# A two-helix minibinder on flagellar FliJ

The starting design is a 69-residue minibinder whose two helices lie along a largely helical face of the flagellar protein FliJ from Acidithiobacillus. All structures and effects on binding described here come from a prediction model, not from experiments.

Target: MTRKVDPANPWCPLEKHAEIKAQQAAQRVAEQQRRLSAAMHQQKTIDQYAQELSAKSSVWMGADAGCQAFLLGGIQQFQDTIRAVSKTQQSSVENLLSTRDVALEDLRSADAYRRRIVAISDQHALSLKQAAHRAERRLEDDLRNISPTWVFTDR

Starting design: PSEIELLEAEIELYEDIIESFQELLADLIKQNPNGNPDFDEFARGAREFLRKNTKEYKKLKRKLKRLKS

The two are predicted to dock like this:
Amino acid sequence: MTRKVDPANPWCPLEKHAEIKAQQAAQRVAEQQRRLSAAMHQQKTIDQYAQELSAKSSVWMGADAGCQAFLLGGIQQFQDTIRAVSKTQQSSVENLLSTRDVALEDLRSADAYRRRIVAISDQHALSLKQAAHRAERRLEDDLRNISPTWVFTDR
Amino acid sequence: PSEIELLEAEIELYEDIIESFQELLADLIKQNPNGNPDFDEFARGAREFLRKNTKEYKKLKRKLKRLKS
């Protein structure tokens, strides 16, 4: 974003600061969105593994080979592991959602502040331009309406 | 069904299960290039399952060999 700002304008440092803060907030939102997207992908992957294992477990239990108690217990224990990992990952996704929402609110606030500072700066610049225009008209009126009277003293 | 036929079916079941978990473990490693601890724990569980059941599978294979000799 390139906005021309008069370096002598007393609002220039505040505009620069507000712009930096908004950019930093936007960067935080982008990072949190990337983290959230990765975590959601991992949650989906874990859930797919759980579904596939459940389907295969049903096939294995229906086999005519007769499953040993050791094998069935092992499969059940691993299914418990998947459920625990899924629950932990779900909590991580929920935390990342909350963090992303906070970052979004921070961005909205920083951008609102930036827009307010720009509006104040623009109003100040307009006021200066109007004052200069009034001064220019007064000078033009003076030159039109007043003849030089200093030309001669003798007399 | 004979004792040998039942043992052969059980061995085939173990082979299917082991192959399925080997595929799962390979996919977990592929999906976790950045070392996510939850995926690492999942992979550790899959490795332990494979270790235990491969040992049982080998015992069954030796038993089958003895019964056929």

On the binder's first helix, Leu13, Ile17 and Ser20 gather around the target's Trp60, with the first two also reaching Leu71. Further along, binder Leu24, Asp27 and Leu28 surround the target's Tyr49. The second helix sets Phe39 against target Gln42, Thr45 and Ile46, and both helices meet the target's Phe78. Each mutant is compared with the working design, the best one up to that point, and every swap refers to a binder position.

## F39A

This mutant scores far below the starting design, and the model can no longer place it reliably. Phe39, early in the second helix, covers the target's Gln42, Thr45 and Ile46. A lone methyl group cannot span those residues, so the likely cost is lost packing at this end of the interface.

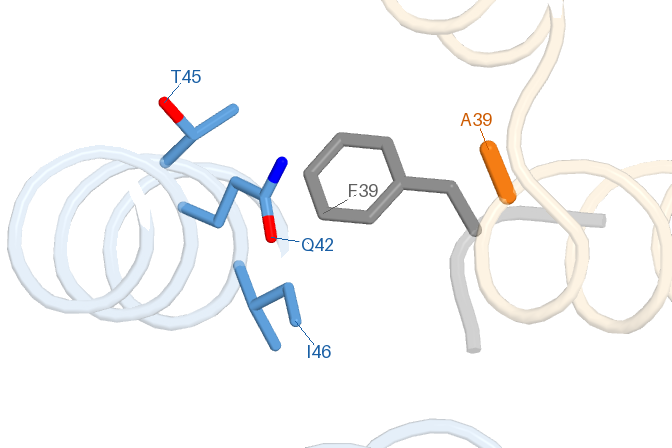
F39A laid onto the earlier pose beside target Gln42, Thr45 and Ile46, with the old side chain gray, the new one orange and target residues blue. Throughout, dashed lines are the polar contacts of just the one model drawn; the text goes by what most predictions agree on, which may be fewer bonds.

## L24D

Aspartate at position 24 makes a far poorer predicted binder. The original leucine lies against two target rings, Tyr49 and Phe78, whereas the mutant has no dependable pose. A carboxylate there would have to shed water with no countercharge to meet, which probably explains the loss.

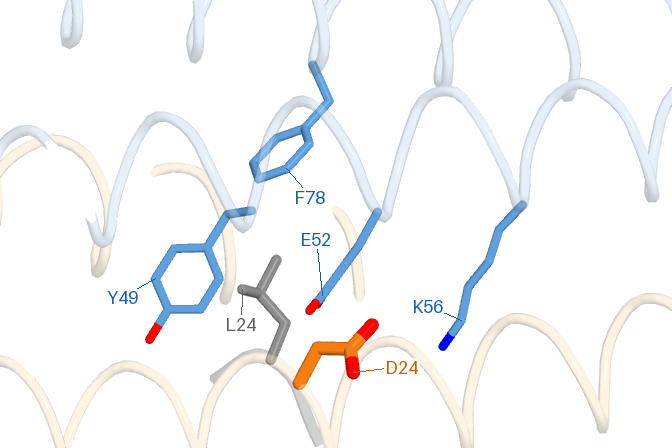
L24D overlaid on the earlier pose, with target Tyr49, Glu52, Lys56 and Phe78.

## I17V

With I17V the modelled interface improves, and this mutant becomes the working design. Valine keeps the isoleucine's contacts with target Trp60 and Leu71 and adds Ile75. Being one carbon smaller but still branched and nonpolar, it may let the first helix settle more closely into this hydrophobic patch.

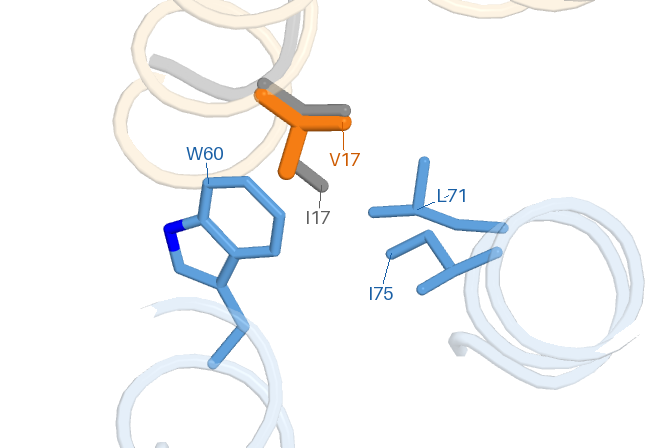
I17V among target Trp60, Leu71 and Ile75.

## S20G

The glycine mutant is predicted to bind far worse than the working design. Ser20 rests on the target's Trp60 and, in the starting model, also hydrogen-bonds to its Lys56. Without that side chain, the binder's placement becomes uncertain. Glycine both removes a contact surface and tends to loosen helices, and either effect could contribute.

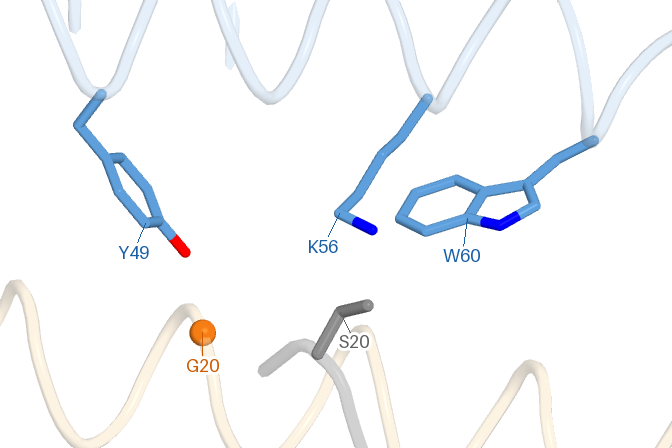
S20G near target Tyr49, Lys56 and Trp60.

## A46M

The modelled interface deteriorates when Ala46 becomes methionine. Both residues touch the target's Phe78 from the second helix, but in the mutant binder Leu24 loses its contact with that ring. New contacts at binder positions 10, 20 and 28 do not compensate. The longer side chain seems to disturb the way the two helices share Phe78.

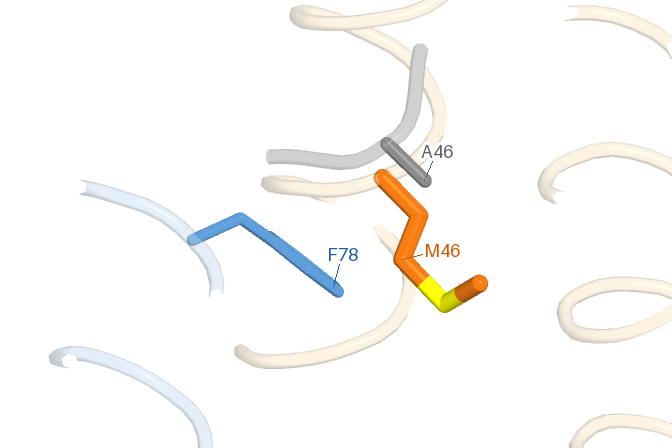
A46M against target Phe78.

## L13F

L13F scores far below the working design. Leu13 fits among the target's Trp60, Gln68 and Leu71, and with phenylalanine the model finds no convincing arrangement. The position stays hydrophobic, so the trouble is probably shape: a broad, rigid ring may not fit the space leucine occupies.

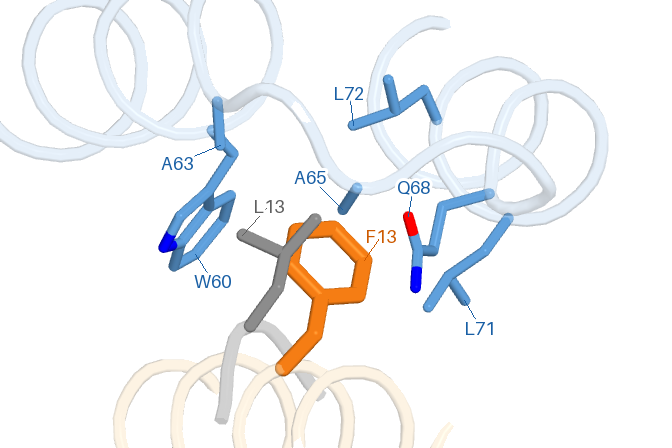
L13F with target Trp60, Ala63, Ala65, Gln68, Leu71 and Leu72.

## V17E

Glutamate in place of Val17 is predicted to bind far worse. The valine's contacts with target Trp60, Leu71 and Ile75 give way to a complex too uncertain to interpret. As at position 24, the likely cause is a negative charge pushed into a nonpolar patch.

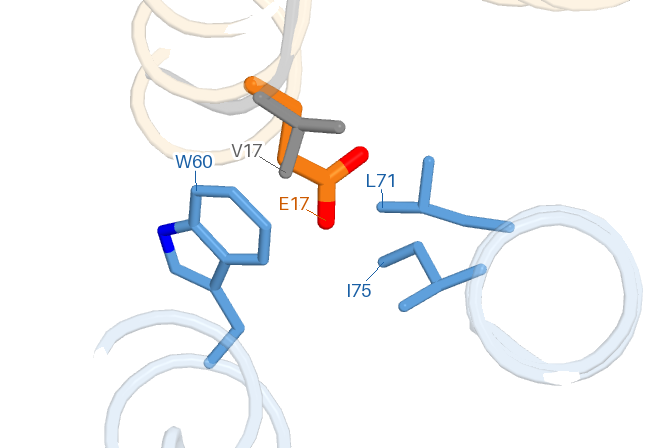
V17E superimposed on the earlier pose, facing target Trp60, Leu71 and Ile75.

## A9V

Predicted binding is essentially unchanged by A9V, and alanine stays. Ala9 leans on Ala65 in a target loop, while valine only grazes the neighbouring Asp64. Elsewhere, binder Phe39 picks up target Thr45. This edge of the site appears to tolerate extra bulk without rewarding it.

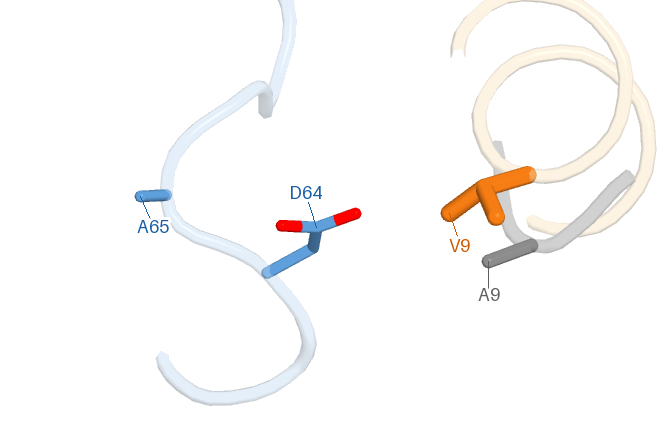
A9V beside target Asp64 and Ala65.

## A46F

Phenylalanine at position 46 gives a poorer predicted binder. It touches the target's Phe78 as alanine does, but binder Leu24 again loses that ring, despite new hydrogen bonds from Glu10 and the Leu28 backbone. Two different large residues now produce the same pattern, suggesting that Ala46 is useful for the room it leaves.

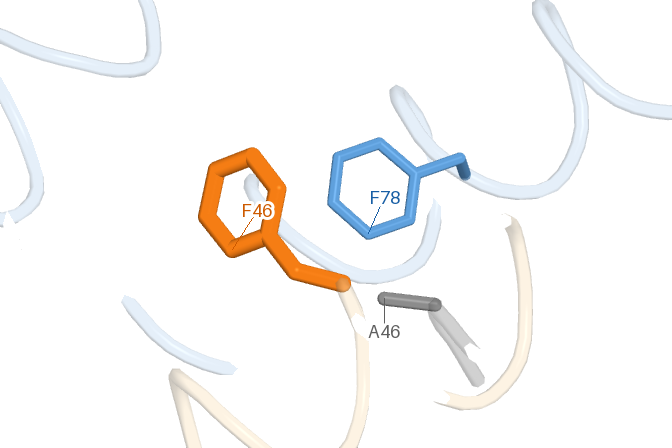
A46F next to target Phe78.

## L28I

L28I scores above the working design and is carried forward alongside Val17. Isoleucine lies against the target's Tyr49 as leucine does, and adds a backbone hydrogen bond to it. Binder Glu10 also engages target Gln68, and Phe39 gains target Thr45. Branching closer to the backbone may seat the helix better. The new bond to Tyr49 is unlikely to be the whole reason, since both position 46 mutants have it too.

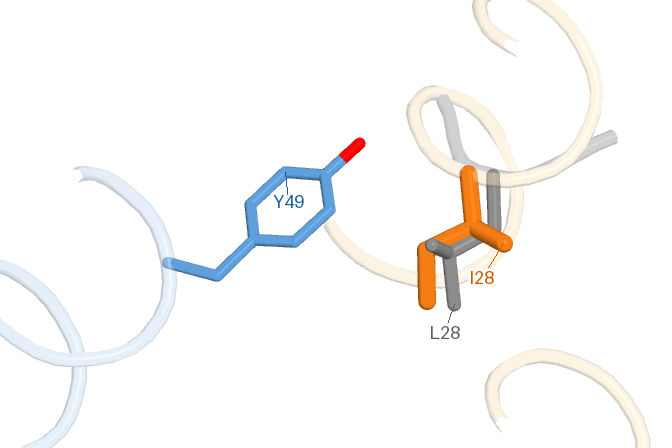
L28I against target Tyr49.

## S20G with Ile28 in place

Made in the new working design, S20G is again predicted to bind worse, though the drop is less severe. Serine's contact with the target's Trp60 disappears, and glycine makes no lasting contact of its own. A loss in both backgrounds supports the need for a side chain here, whether for packing or for helix stability.

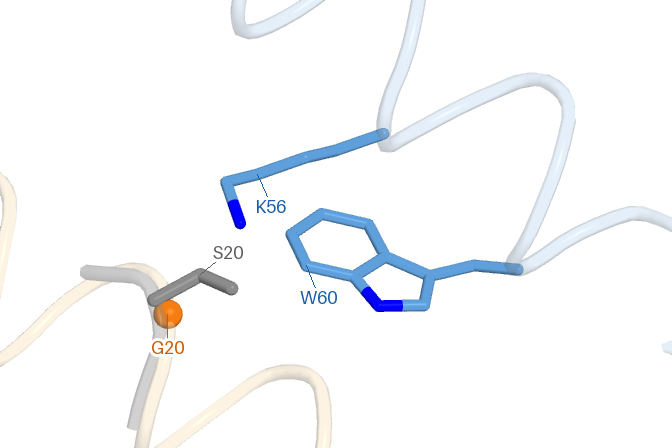
S20G beside target Lys56 and Trp60.

## Q31N

This mutant scores about level with the working design, so Gln31 remains. Shortening the amide side chain moves its hydrogen bond from the target's His41 to Tyr49. Binder Asp27 gains a backbone hydrogen bond to the same tyrosine, while Phe42 loses target Thr81. The exchange of polar partners looks like an even trade.

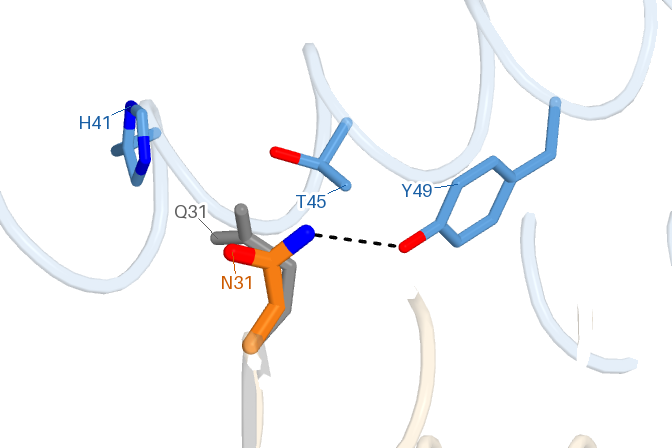
Q31N with target His41, Thr45 and Tyr49.

## F39V

With valine at position 39, the modelled interface deteriorates. Of the target's Gln42, Thr45 and Ile46, it reaches only Gln42. Binder Phe42 shifts from target Ile46 toward Tyr49 and Phe78, and binder Ala9 and Asp38 lose contacts as well. Valine, like alanine, is apparently too short for this patch.

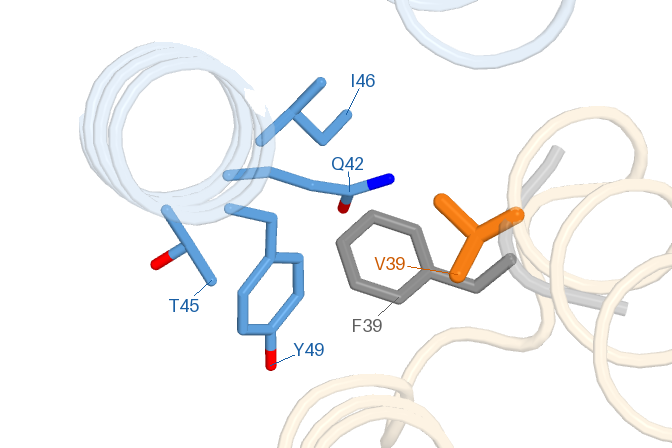
F39V facing target Gln42, Thr45, Ile46 and Tyr49.

## F39L

Leucine at the same position is predicted to bind about as well as phenylalanine, which is retained. It gives up the target's Thr45 but holds Gln42 and Ile46, while binder Phe42 trades target Thr81 for Tyr49. Taken with alanine and valine, this suggests that position 39 needs enough nonpolar reach to meet Ile46, and that an aromatic ring is optional.

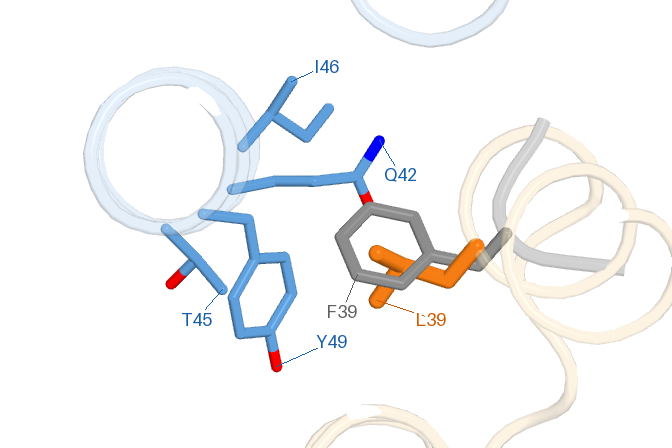
F39L facing target Gln42, Thr45, Ile46 and Tyr49.

## S20A

The modelled interface holds steady with S20A, and the working design keeps serine. Alanine rests on the target's Trp60 just as serine does. The hydroxyl therefore seems dispensable, and the glycine losses more likely reflect the missing side-chain carbon or a floppier helix.

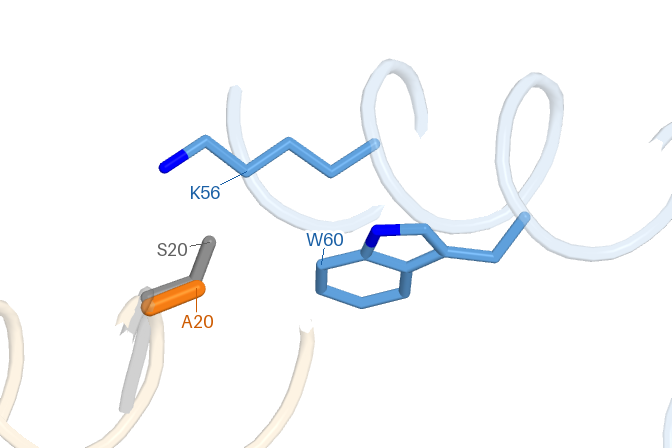
S20A beside target Lys56 and Trp60.

## L24I

L24I is a poorer predicted binder. Leucine touches the target's Tyr49 and Phe78, but isoleucine holds neither consistently. Binder Phe42 moves onto target Phe78 and off Ile46, and binder Glu10 and Asp38 each lose an interaction. The same swap helps the prediction at position 28, so the preference is local: position 24 probably needs leucine's more distant branch to reach both rings.

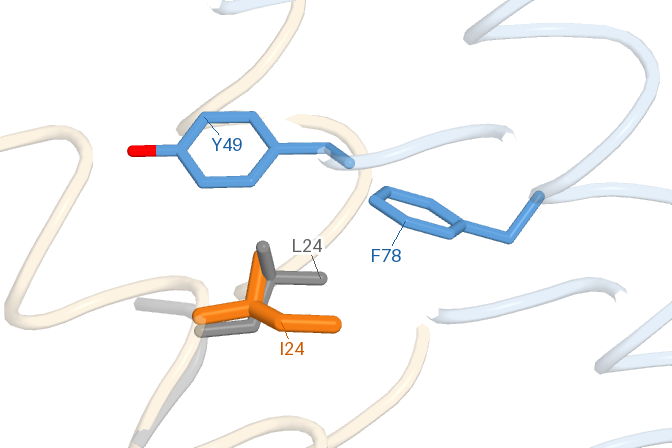
L24I between target Tyr49 and Phe78.

## K52R

Arginine at position 52 scores about the same as lysine and is not adopted. Lys52 only brushes the target's Phe70, whereas arginine forms a hydrogen bond to its Gln77. A polar bond at the rim competes with water, which may be why it adds so little.

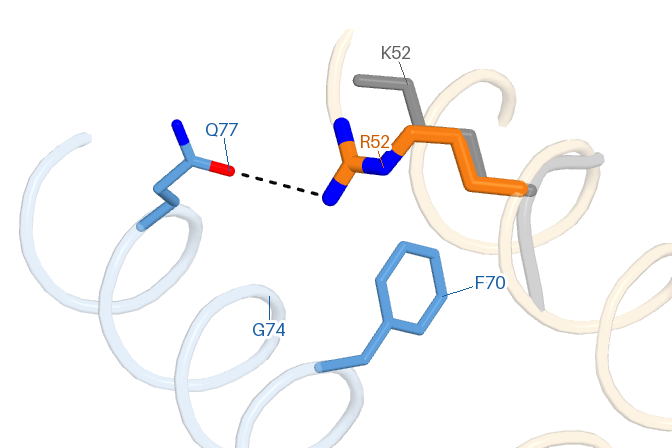
K52R near target Phe70, Gly74 and Gln77.

## F42L

The F42L mutant is predicted to bind better and becomes the working design. Phenylalanine contacts the target's Ile46, Thr81, Ile82 and Val85; leucine keeps the last two and adds Tyr49. Nearby, binder Asp38 gains target Thr88 and a hydrogen bond to the backbone of Gln89, and binder Glu41 meets Val85. The smaller side chain plausibly lets the start of the second helix lie closer to the target.

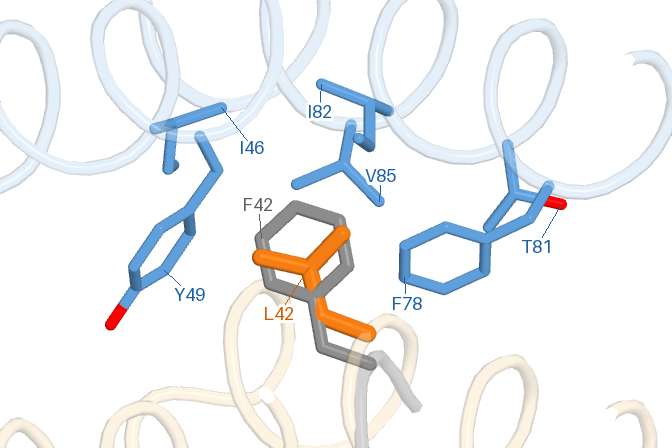
F42L among target Ile46, Tyr49, Phe78, Thr81, Ile82 and Val85.

## L13Q

Glutamine at position 13 leaves predicted binding about where it is, and leucine stays. It keeps the target's Leu71, adds Cys67, and replaces packing against Trp60 with a hydrogen bond to that residue's backbone. Binder Tyr14 and Phe49 gain target Gln68 and Leu71, respectively. Unlike phenylalanine, a slim, flexible side chain seems able to adapt here, even with a polar tip.

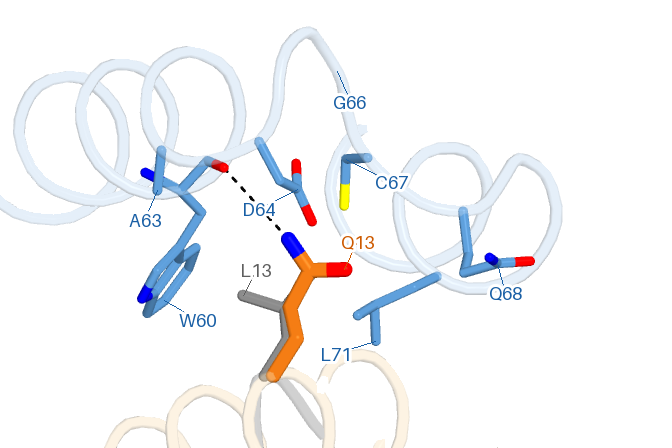
L13Q with target Trp60, Cys67, Gln68, Leu71 and neighbouring residues.

## The resulting design and what FliJ asks of a binder

The best design of the series combines I17V, L28I and F42L. It scores far above the starting design, and its interface is predicted with confidence.

Final design: PSEIELLEAEIELYEDVIESFQELLADIIKQNPNGNPDFDELARGAREFLRKNTKEYKKLKRKLKRLKS

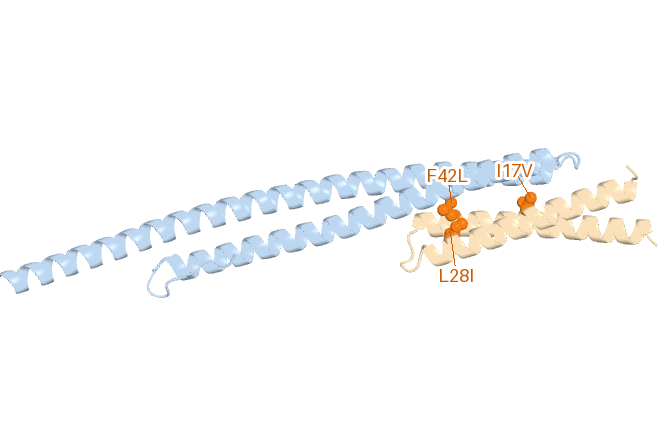
The whole final complex, with the target pale blue, the binder pale orange and the side chains of Val17, Ile28 and Leu42 as orange spheres.

The predictions favor a closely fitted nonpolar surface over the target's Trp60, Leu71, Phe78 and Tyr49. On the binder's first helix, that means a compact valine at 17, leucine at 24 and isoleucine at 28, with serine or alanine at 20 and leucine or glutamine at 13. On the second helix, they favor phenylalanine or leucine at 39 to reach target Ile46, leucine at 42 against target Tyr49, Ile82 and Val85, and a small alanine at 46. Binder Phe21, Asp27 and Phe49 also sit in the modelled interface, but no mutant tests them.

The swaps to avoid, by these predictions, are acidic residues at 17 or 24, isoleucine at 24, glycine at 20, phenylalanine at 13, bulk at 46 and short side chains at 39. Those tried at the peripheral positions 9, 31 and 52 make little difference, even when they form a new hydrogen bond. Every predicted gain comes from adjusting the size or branching of a hydrophobic residue already at the interface.